Target: DinB-like domain-containing protein from Frankia sp. QA3.

Target sequence: MKRAQTEVEESTVEQQCSECDFDASAAGVTQVAADLGLVAGRIAEHLQALPADVVRHRPGPSTWSPIEYLGHLRESMAFHRWLVERATAEETPVIPAVDPDASVAAADYRNGDLADLLGQFERRVARLRETITQLDEGRSRRTIDLDGRVVSVALVARSALHECHHHDGDIVRAGQG

Starting binder, a 74-residue minibinder: MSEKEREGVEALYELIERLKRGEISYEEALIEFYRIMYAAADEENEYPIRTRLYYIAKSLGGEFLAYIKRRSRR

This is the structural model for those sequences.
């Protein structure tokens, strides 16, 4: 018996991140939107508590400064929103890879304005939350081909939350060192 | 297409020619590629514009694309 040609293969993803203990397995899309708002608030609080020189300091040659993690998250929130919007408009669109190290390096966030970048991050989180809250079960099952890896919109939403949890931890650690 | 995006496309063609002539390394070209994408975009249209520029780069050079893909998987 032939396998249905429209059946989507989704990559196996760890439900718990070994580095940050993030566990997306229990979160539905509605809860993801709520949690995204909460973690974004924590990220802003952590960054605003740091001395100005600390916020721009790289603790080591292979580690971003807190403001660079913010810049990456700012990009990531818009990217995830775009993935969701593409998947609801097209059937399994192909999306090219992004190199976050190159993108962050090109943007030069260490010379950027912290308040401006925070404002951009918060606006992008709000727009992503709005997009996620409009998802129903059908739209959540739609897929994206991320450079050969097929993932669901539901996984994309959970991935955006994971990005924020993961890099909140990075920001705290980078601010300590 | 906006004027900023058109300028980005022109800059990308120039970047690829410099790379073909050996005037810059792949690492330098990668950073400049992202600078071109960043400069061409605006807050509302960032990823549509960056994706169009990515596809143009893909059409212009297989070896540079292979380098980009290898870097992005780390």
């Amino acid at each position: 018996m032939k396998r249905a040609q429209t059946e989507v293969e989704e990559s196996t993803v760890e439900q718990q991140c070994s580095e940050c203990d993030f566990d997306a397995s229990a979160a539905g899309v509605t809860q993801v939107a709520a949690d995204l708002g909460l973690v974004a608030g924590r990220i802003a609080e952590h960054l605003q508590a740091l001395p100005a020189d600390v916020v721009r300091h790289r603790p080591g040659p292979s580690t971003w400064s807190p403001i660079e993690y913010l810049g990456h998250l700012r990009e990531s929130m818009a990217f995830h929103r775009w993935l969701v919007e593409r998947a609801t408009a097209e059937e399994t669109p192909v999306i090219p890879a992004v190199d976050p190290d190159a993108s962050v390096a090109a943007a030069d966030y260490r010379n950027g304005d912290l308040a401006d970048l925070l404002g951009q991050f918060e606006r992008r989180v709000a727009r992503l939350r709005e997009t996620i809250t409009q998802l129903d079960e059908g739209r959540s099952r739609r897929t994206i081909d991320l450079d050969g890896r097929v993932v669901s919109v539901a996984l994309v939403a959970r991935s955006a939350l994971h990005e924020c949890h993961h890099h909140d931890g990075d920001i705290v650690r980078a601010g300590q060192g | 297409m906006s004027e900023k995006e058109r300028e980005g496309v022109e800059a990308l063609y120039e970047l690829i020619e410099r790379l073909k002539r050996g005037e810059i390394s792949y690492e330098e070209a990668l950073i400049e590629f992202y600078r071109i994408m960043y400069a061409a975009a605006d807050e509302e249209n960032e990823y549509p514009i960056r994706t169009r520029l990515y596809y143009i780069a893909k059409s212009l050079g297989g070896e540079f694309l292979a380098y980009i893909k290898r870097r992005s998987r780390r």

Every structure described here was computed, and each call of better or worse rests on a model's prediction of the interface; nothing was measured.

## Variant 1: p.Arg71Tyr

The first swap was in the binder's helix 4, near its C-terminal end. In the starting design, Arg71 formed a salt bridge with the target's Asp99, which sits in a loop. The swap put a neutral aromatic ring where there had been a positive charge.

p.Arg71Tyr likely made the binder, relative to the baseline, a looser binder. The starting design stayed the baseline.

Tyr71 still lay against Asp99, but the salt bridge was gone. The likely reason is charge: an aromatic ring can touch an aspartate, but it cannot balance its negative charge as an arginine does.

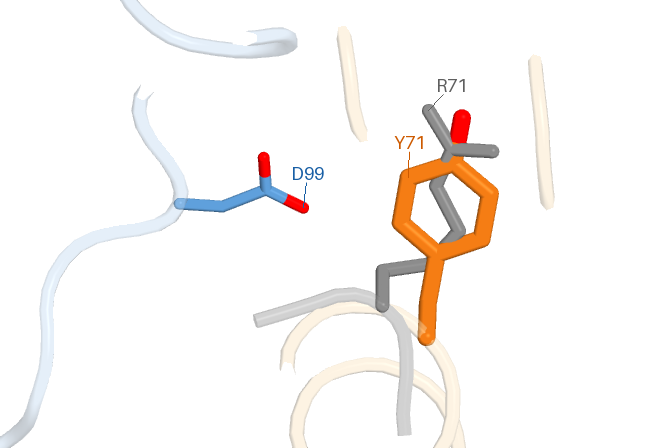
Close-up of p.Arg71Tyr, with the old side chain in gray, the new one in orange and the target's Asp99 in blue. Dashes in these pictures mark polar contacts in a single prediction; some don't hold up in repeat predictions, and the text doesn't count them.

## Variant 2: p.Glu44Arg

Glu44 sits in the loop between the binder's helices 2 and 3. In the baseline it made a salt bridge with Arg127, on a target helix. The swap reversed the charge at this position, from negative to positive.

The p.Glu44Arg variant's grip on the target was predicted to be looser than before, so the baseline did not change.

The new arginine held no lasting contact with the target. Like charges repel, so a second arginine facing Arg127 probably had no reason to stay close, and the original attraction was lost with the glutamate.

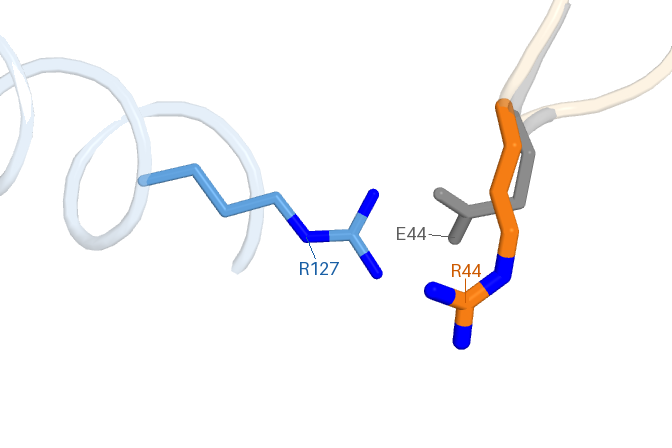
Close-up of p.Glu44Arg, with the target's Arg127.

## Variant 3: p.Tyr54Asn

Tyr54 is on the binder's helix 3, and its ring rested against Pro96 in a target loop. Asparagine is smaller and polar, and it has no ring.

Regarding the target, the p.Tyr54Asn variant was predicted to be a worse binder than the running best. The starting design was kept again.

Asn54 still touched Pro96. Elsewhere, the binder's Glu46 lost its salt bridge with the target's Arg74, though that residue had not been swapped. Tyrosine's larger, more nonpolar surface probably suits a proline better, but the lost salt bridge may have contributed, and this variant cannot separate the two.

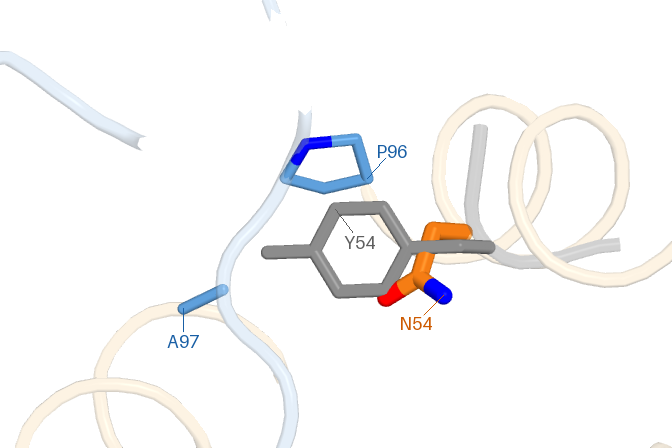
Close-up of p.Tyr54Asn, with the target's Pro96 and Ala97.

## Variant 4: p.Pro48Asp

Pro48 lies near the start of the binder's helix 3, where it sat against the target's Trp82. The swap replaced a compact nonpolar residue with a negatively charged one.

Flagging p.Pro48Asp: probably tighter than the baseline. It was carried forward as the new baseline.

Asp48 formed a hydrogen bond to Trp82, in place of proline's nonpolar contact. In the same model, the binder's Tyr55 lost its hydrogen bond to the backbone of the target's Val94, so the gain was predicted despite a loss nearby. A plausible reason is that tryptophan, though mostly nonpolar, has a polar N–H group, and an acidic side chain can pair with it where proline's cannot.

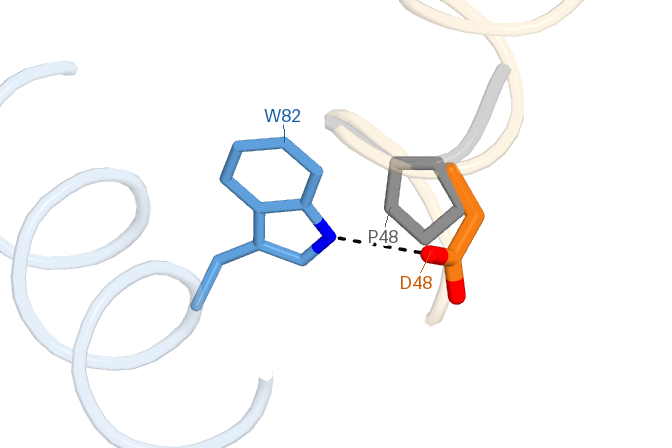
Close-up of p.Pro48Asp, with the target's Trp82.

## Variant 5: p.Tyr47Trp

Next to Asp48 on helix 3, Tyr47 was surrounded by the target's Ala78, Phe79 and Trp82, and its side chain also made a hydrogen bond to the backbone of Glu75. The swap exchanged one aromatic residue for a larger one.

p.Tyr47Trp likely made the binder, relative to the baseline, a tighter binder. It joined p.Pro48Asp in the new baseline.

Trp47 kept every one of those contacts, including the hydrogen bond, and added one with Val98. The contact list changed very little, so any explanation is tentative. One possibility is that tryptophan, being less polar than tyrosine, is more at home among these largely nonpolar neighbors.

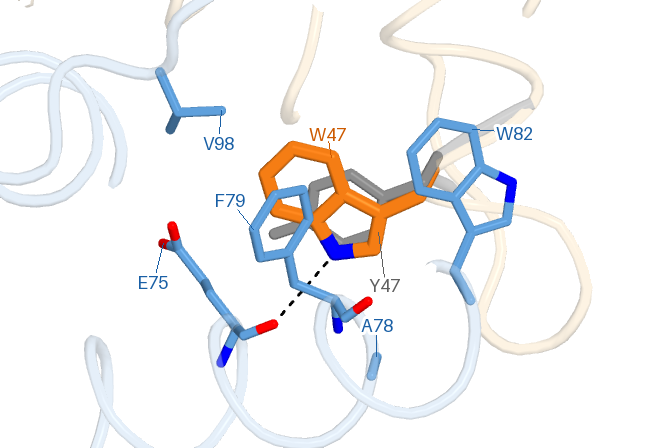
Close-up of p.Tyr47Trp, with the target's Glu75, Ala78, Phe79, Trp82 and Val98.

## Variant 6: p.Lys69Arg

Lys69, on helix 4, made a salt bridge with Asp147 in a target loop. Lysine and arginine are both long and positively charged, so the swap kept the charge and changed the group that carries it.

The p.Lys69Arg variant's grip on the target was predicted to be no tighter or looser than before, and the baseline stayed as it was.

Arg69 made the same salt bridge with Asp147. With the charge pairing preserved, a similar result is what simple chemistry would suggest.

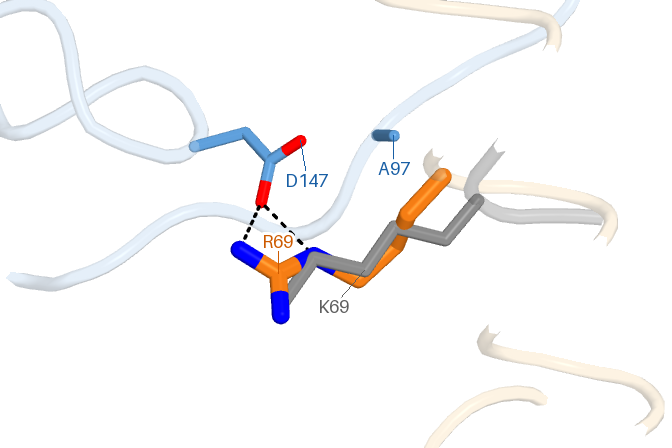
Close-up of p.Lys69Arg, with the target's Ala97 and Asp147.

## Variant 7: p.Glu43Arg

Glu43 is in the loop before helix 3, beside Glu44. In the baseline it formed a salt bridge with the target's Arg123. This swap, too, turned a negative charge into a positive one.

Regarding the target, the p.Glu43Arg variant was predicted to be as good a binder as the running best. The swap was not carried forward.

Arg43 gave up the pairing with Arg123 and formed a salt bridge with a different target residue, Asp116. It also lay against Gln120, and its own backbone made a hydrogen bond to Arg124. The new acidic partner probably made up for the lost one.

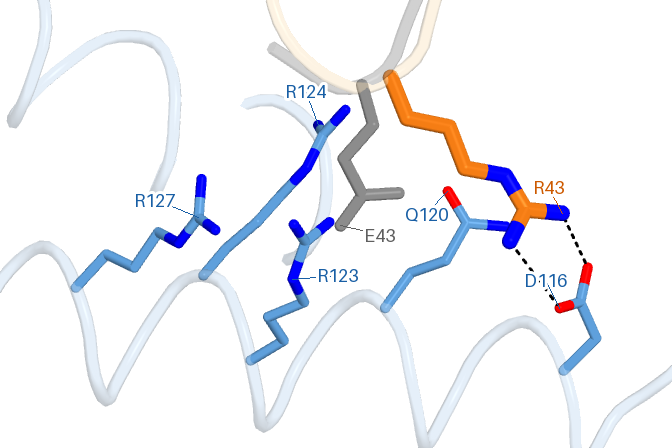
Close-up of p.Glu43Arg, with the target's Asp116, Gln120, Arg123, Arg124 and Arg127.

## Variant 8: p.Tyr38His

Tyr38 sits toward the end of the binder's helix 2. In the baseline its ring rested against the target's Ala107 and Tyr109. Histidine is a smaller, more polar ring.

Flagging p.Tyr38His: probably tighter than the baseline. It became part of the new baseline, which now held p.Pro48Asp, p.Tyr47Trp and p.Tyr38His.

His38 made hydrogen bonds to Ser103, one of them to its backbone, and touched Ala106 and Ala107, while the contact with Tyr109 was gone. The binder's Glu43 also picked up a salt bridge with the target's Arg124. The polar ring pairing with a polar serine is a likely reason for the gain, though the added salt bridge may have helped.

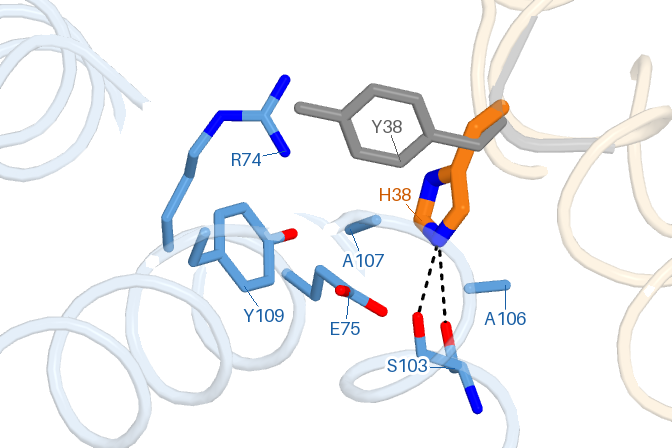
Close-up of p.Tyr38His, with the target's Arg74, Glu75, Ser103, Ala106, Ala107 and Tyr109.

## Variant 9: p.Lys69Arg

The same helix 4 swap was tried again on the new baseline. Here Lys69 had only marginal contact with the target's Ala97 and Asp147, rather than the salt bridge it made earlier.

p.Lys69Arg likely made the binder, relative to the baseline, neither tighter nor looser. Lysine stayed in place.

Arg69 did form a salt bridge with Asp147. That extra pairing brought no predicted gain, perhaps because either residue supplies the same positive charge near the aspartate.

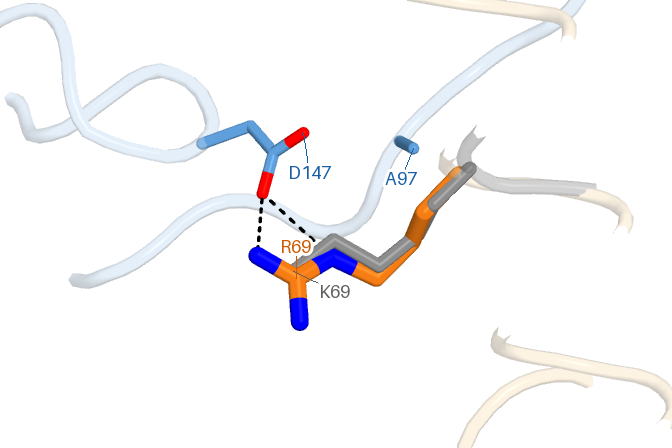
Close-up of p.Lys69Arg, with the target's Ala97 and Asp147.

## Variant 10: p.Ser72Ala

Ser72, also on helix 4, sat at the margin of the interface, with slight contact to the target's Ala97, Val98 and Asp99. The swap removed its hydroxyl group.

The p.Ser72Ala variant's grip on the target was predicted to be no tighter or looser than before. The baseline was unchanged.

Ala72 settled against Ala97 and Val98. The serine had made no hydrogen bond to the target, so little was probably lost with its hydroxyl, and a small methyl group adds little surface.

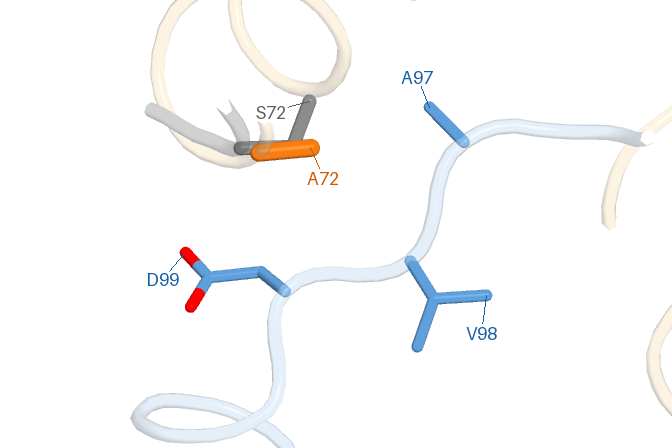
Close-up of p.Ser72Ala, with the target's Ala97, Val98 and Asp99.

## Variant 11: p.Arg70Glu

Arg70 is on helix 4 as well, but it had no lasting contact with the target. The swap reversed its charge.

Regarding the target, the p.Arg70Glu variant was predicted to be as good a binder as the running best. Arginine was kept.

Glu70 had no lasting contact either. A side chain that meets nothing on the target probably has little influence there, whichever charge it carries.

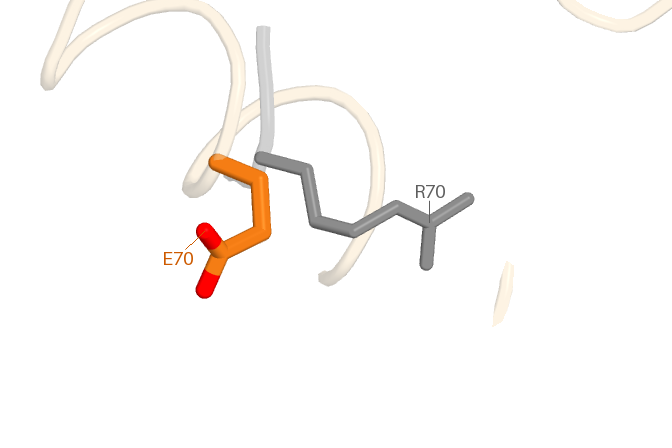
Close-up of p.Arg70Glu; no target residue is close enough to be drawn.

## Variant 12: p.Glu14Ala

Glu14 is on the binder's helix 1 and made no lasting contact with the target. The swap removed both its charge and most of its side chain.

Flagging p.Glu14Ala: probably indistinguishable from the baseline, which did not change.

Ala14 made no target contact. As with position 70, the likely reason is simply that this residue takes no direct part in the interface.

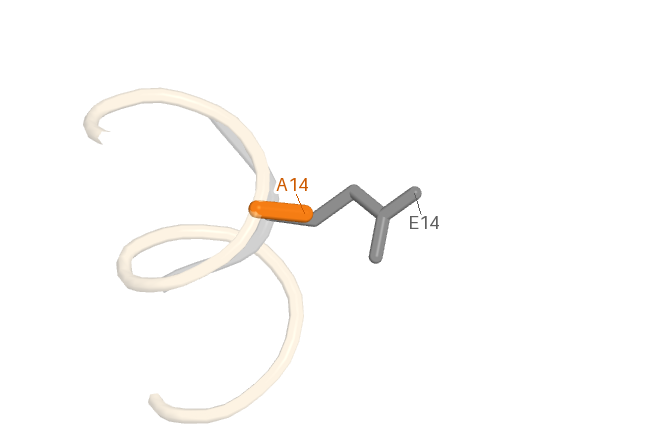
Close-up of p.Glu14Ala; no target residue is close enough to be drawn.

## Variant 13: p.Asp48Glu

This swap returned to position 48 on helix 3, where the baseline's Asp48 made a hydrogen bond to the target's Trp82. Glutamate carries the same charge on a slightly longer side chain.

p.Asp48Glu likely made the binder, relative to the baseline, neither tighter nor looser. Aspartate stayed.

Glu48 also made a hydrogen bond to Trp82, and the binder's Ser72 moved into contact with Asp99. Both acids can pair with the tryptophan, which probably explains why the extra length made no predicted difference.

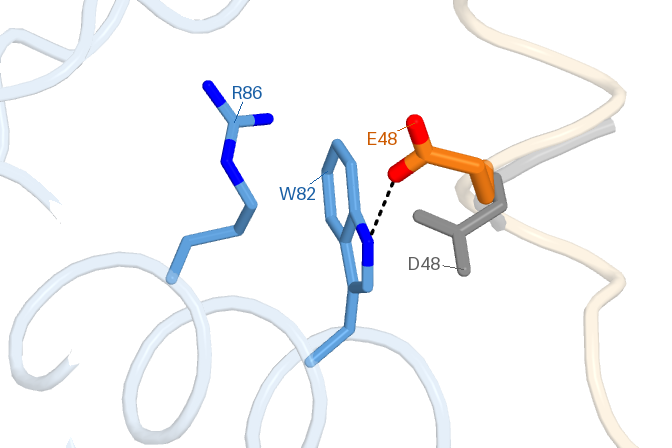
Close-up of p.Asp48Glu, with the target's Trp82 and Arg86.

## Variant 14: p.Glu43Tyr

In this baseline, the loop residue Glu43 made salt bridges with two target arginines, Arg124 and Arg127. The swap traded its charge for an aromatic ring.

The p.Glu43Tyr variant's grip on the target was predicted to be no tighter or looser than before. Glutamate was kept.

Tyr43 lay against Gln120, Arg123 and Arg124, and its own backbone made a hydrogen bond to Arg124. Elsewhere, the binder's Glu46 gained a salt bridge with Arg74. These new contacts may have offset the lost charge pairs.

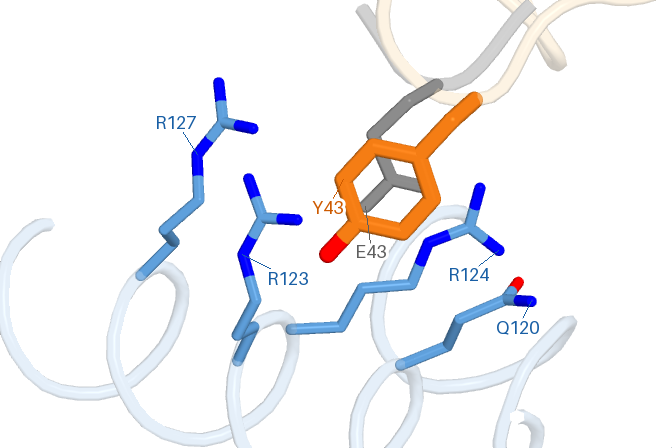
Close-up of p.Glu43Tyr, with the target's Gln120, Arg123, Arg124 and Arg127.

## Variant 15: p.Arg73Lys

Arg73, near the binder's C-terminus, formed a salt bridge with the target's Asp147. The swap kept the positive charge.

Regarding the target, the p.Arg73Lys variant was predicted to be as good a binder as the running best. It was not carried forward.

Lys73 made the same salt bridge. Here again, the charge probably matters more than which basic residue supplies it.

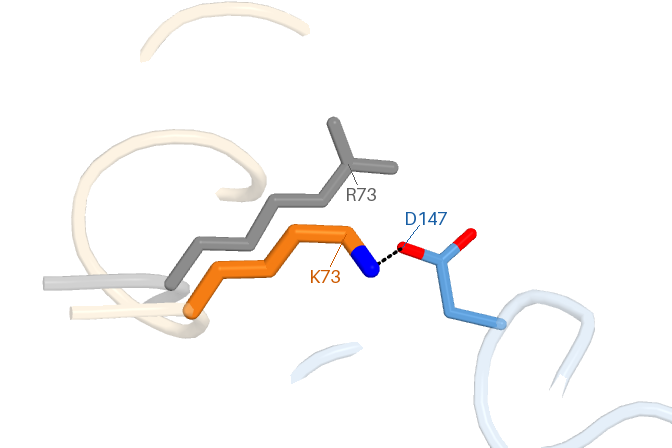
Close-up of p.Arg73Lys, with the target's Asp147.

## Variant 16: p.Trp47Phe

The baseline's Trp47 touched the target's Ala78, Phe79, Trp82 and Val98, and its side chain made a hydrogen bond to the backbone of Glu75. Phenylalanine is a smaller aromatic residue that cannot make that hydrogen bond.

Flagging p.Trp47Phe: probably indistinguishable from the baseline. Tryptophan stayed.

Phe47 kept its place against Glu75, Ala78, Phe79 and Trp82, but lost the hydrogen bond and the contact with Val98. Meanwhile, the binder's Glu46 gained a salt bridge with Arg74, and Glu43 lost the one with Arg124. The nonpolar ring that both residues offer may be what counts most, though the changes elsewhere blur the comparison.

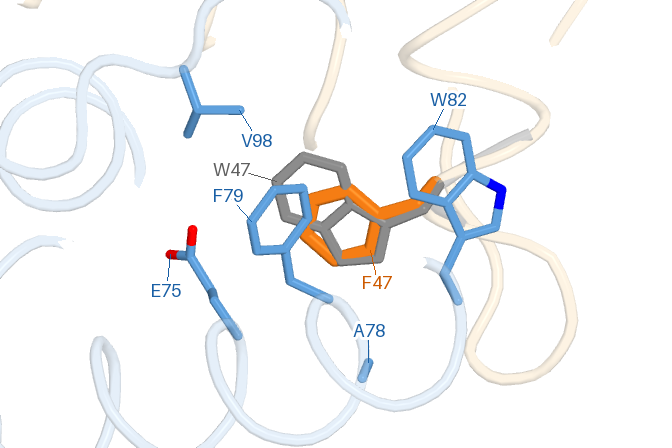
Close-up of p.Trp47Phe, with the target's Glu75, Ala78, Phe79, Trp82 and Val98.

## Variant 17: p.Ser72Phe

The last swap was at position 72 on helix 4, where Ser72 had slight contact with Ala97, Val98 and Asp99. It put a large aromatic ring in place of a small polar side chain.

p.Ser72Phe likely made the binder, relative to the baseline, neither tighter nor looser. The baseline stood.

Phe72 touched Ala97, Val98, Asp99 and Asp147, clearly more than serine had. The contacts do not explain why this brought no predicted gain; two of those neighbors are charged, which may make them poor company for a nonpolar ring.

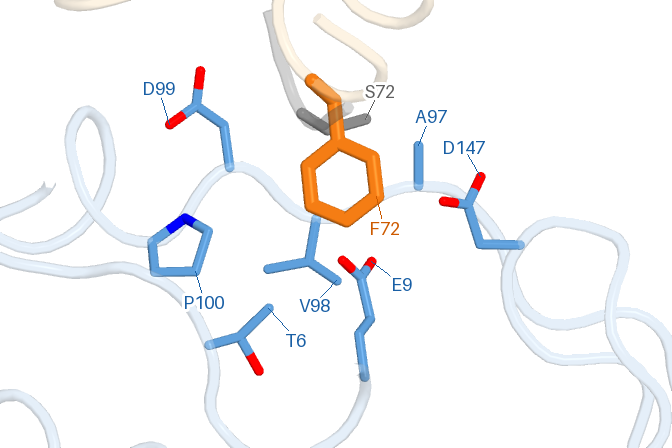
Close-up of p.Ser72Phe, with the target's Thr6, Glu9, Ala97, Val98, Asp99, Pro100 and Asp147.

## The final design

The overall best was the baseline set at p.Tyr38His: p.Tyr38His + p.Tyr47Trp + p.Pro48Asp. It was predicted to be a far better binder than the starting design.

Final binder: MSEKEREGVEALYELIERLKRGEISYEEALIEFYRIMHAAADEENEWDIRTRLYYIAKSLGGEFLAYIKRRSRR

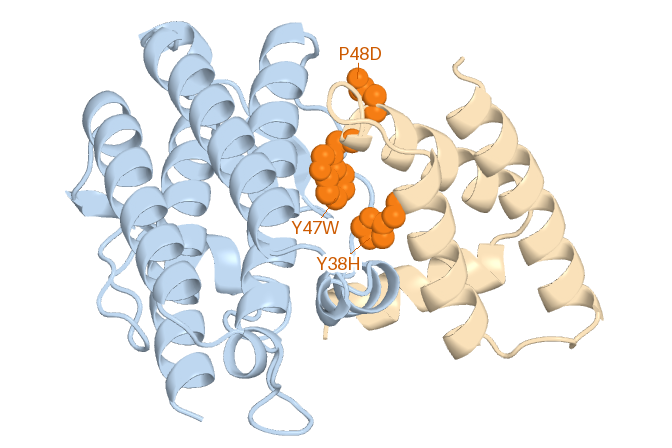
The whole final complex, with the target in pale blue, the binder in pale orange and the side chains that differ from the start as orange spheres.

## What this target wants from a binder

The predictions favor a binder whose helices 2 and 3 carry the core of the interface, with charged residues placed around it to match the target's own charges.

Position 47 calls for a large aromatic side chain among Ala78, Phe79 and Trp82. Tryptophan was predicted to be better than tyrosine, and phenylalanine about equal to tryptophan, so the hydrogen bond to Glu75 does not look essential. At position 48, an acid that can hydrogen-bond to Trp82 was favored over proline, with aspartate and glutamate about equal. At position 38, histidine, which can hydrogen-bond to Ser103, was favored over tyrosine. At position 54, tyrosine against Pro96 was favored over asparagine, though a salt bridge lost elsewhere leaves some doubt about the cause.

Charge matters most where a partner is waiting. Position 71 wants a positive side chain for Asp99, and tyrosine was a poor replacement. Position 44 wants a negative one for Arg127, and arginine there should be avoided. Positions 69 and 73 accepted either lysine or arginine near Asp147; no uncharged residue was tried at either. Position 43 is more forgiving: glutamate, arginine and tyrosine each found contacts of their own and came out about equal.

Positions 14 and 70 do not reach the target, and the swaps tried there made no predicted difference. Position 72 accepted serine, alanine and phenylalanine alike, a reminder that more contact at the edge need not mean a better predicted binder.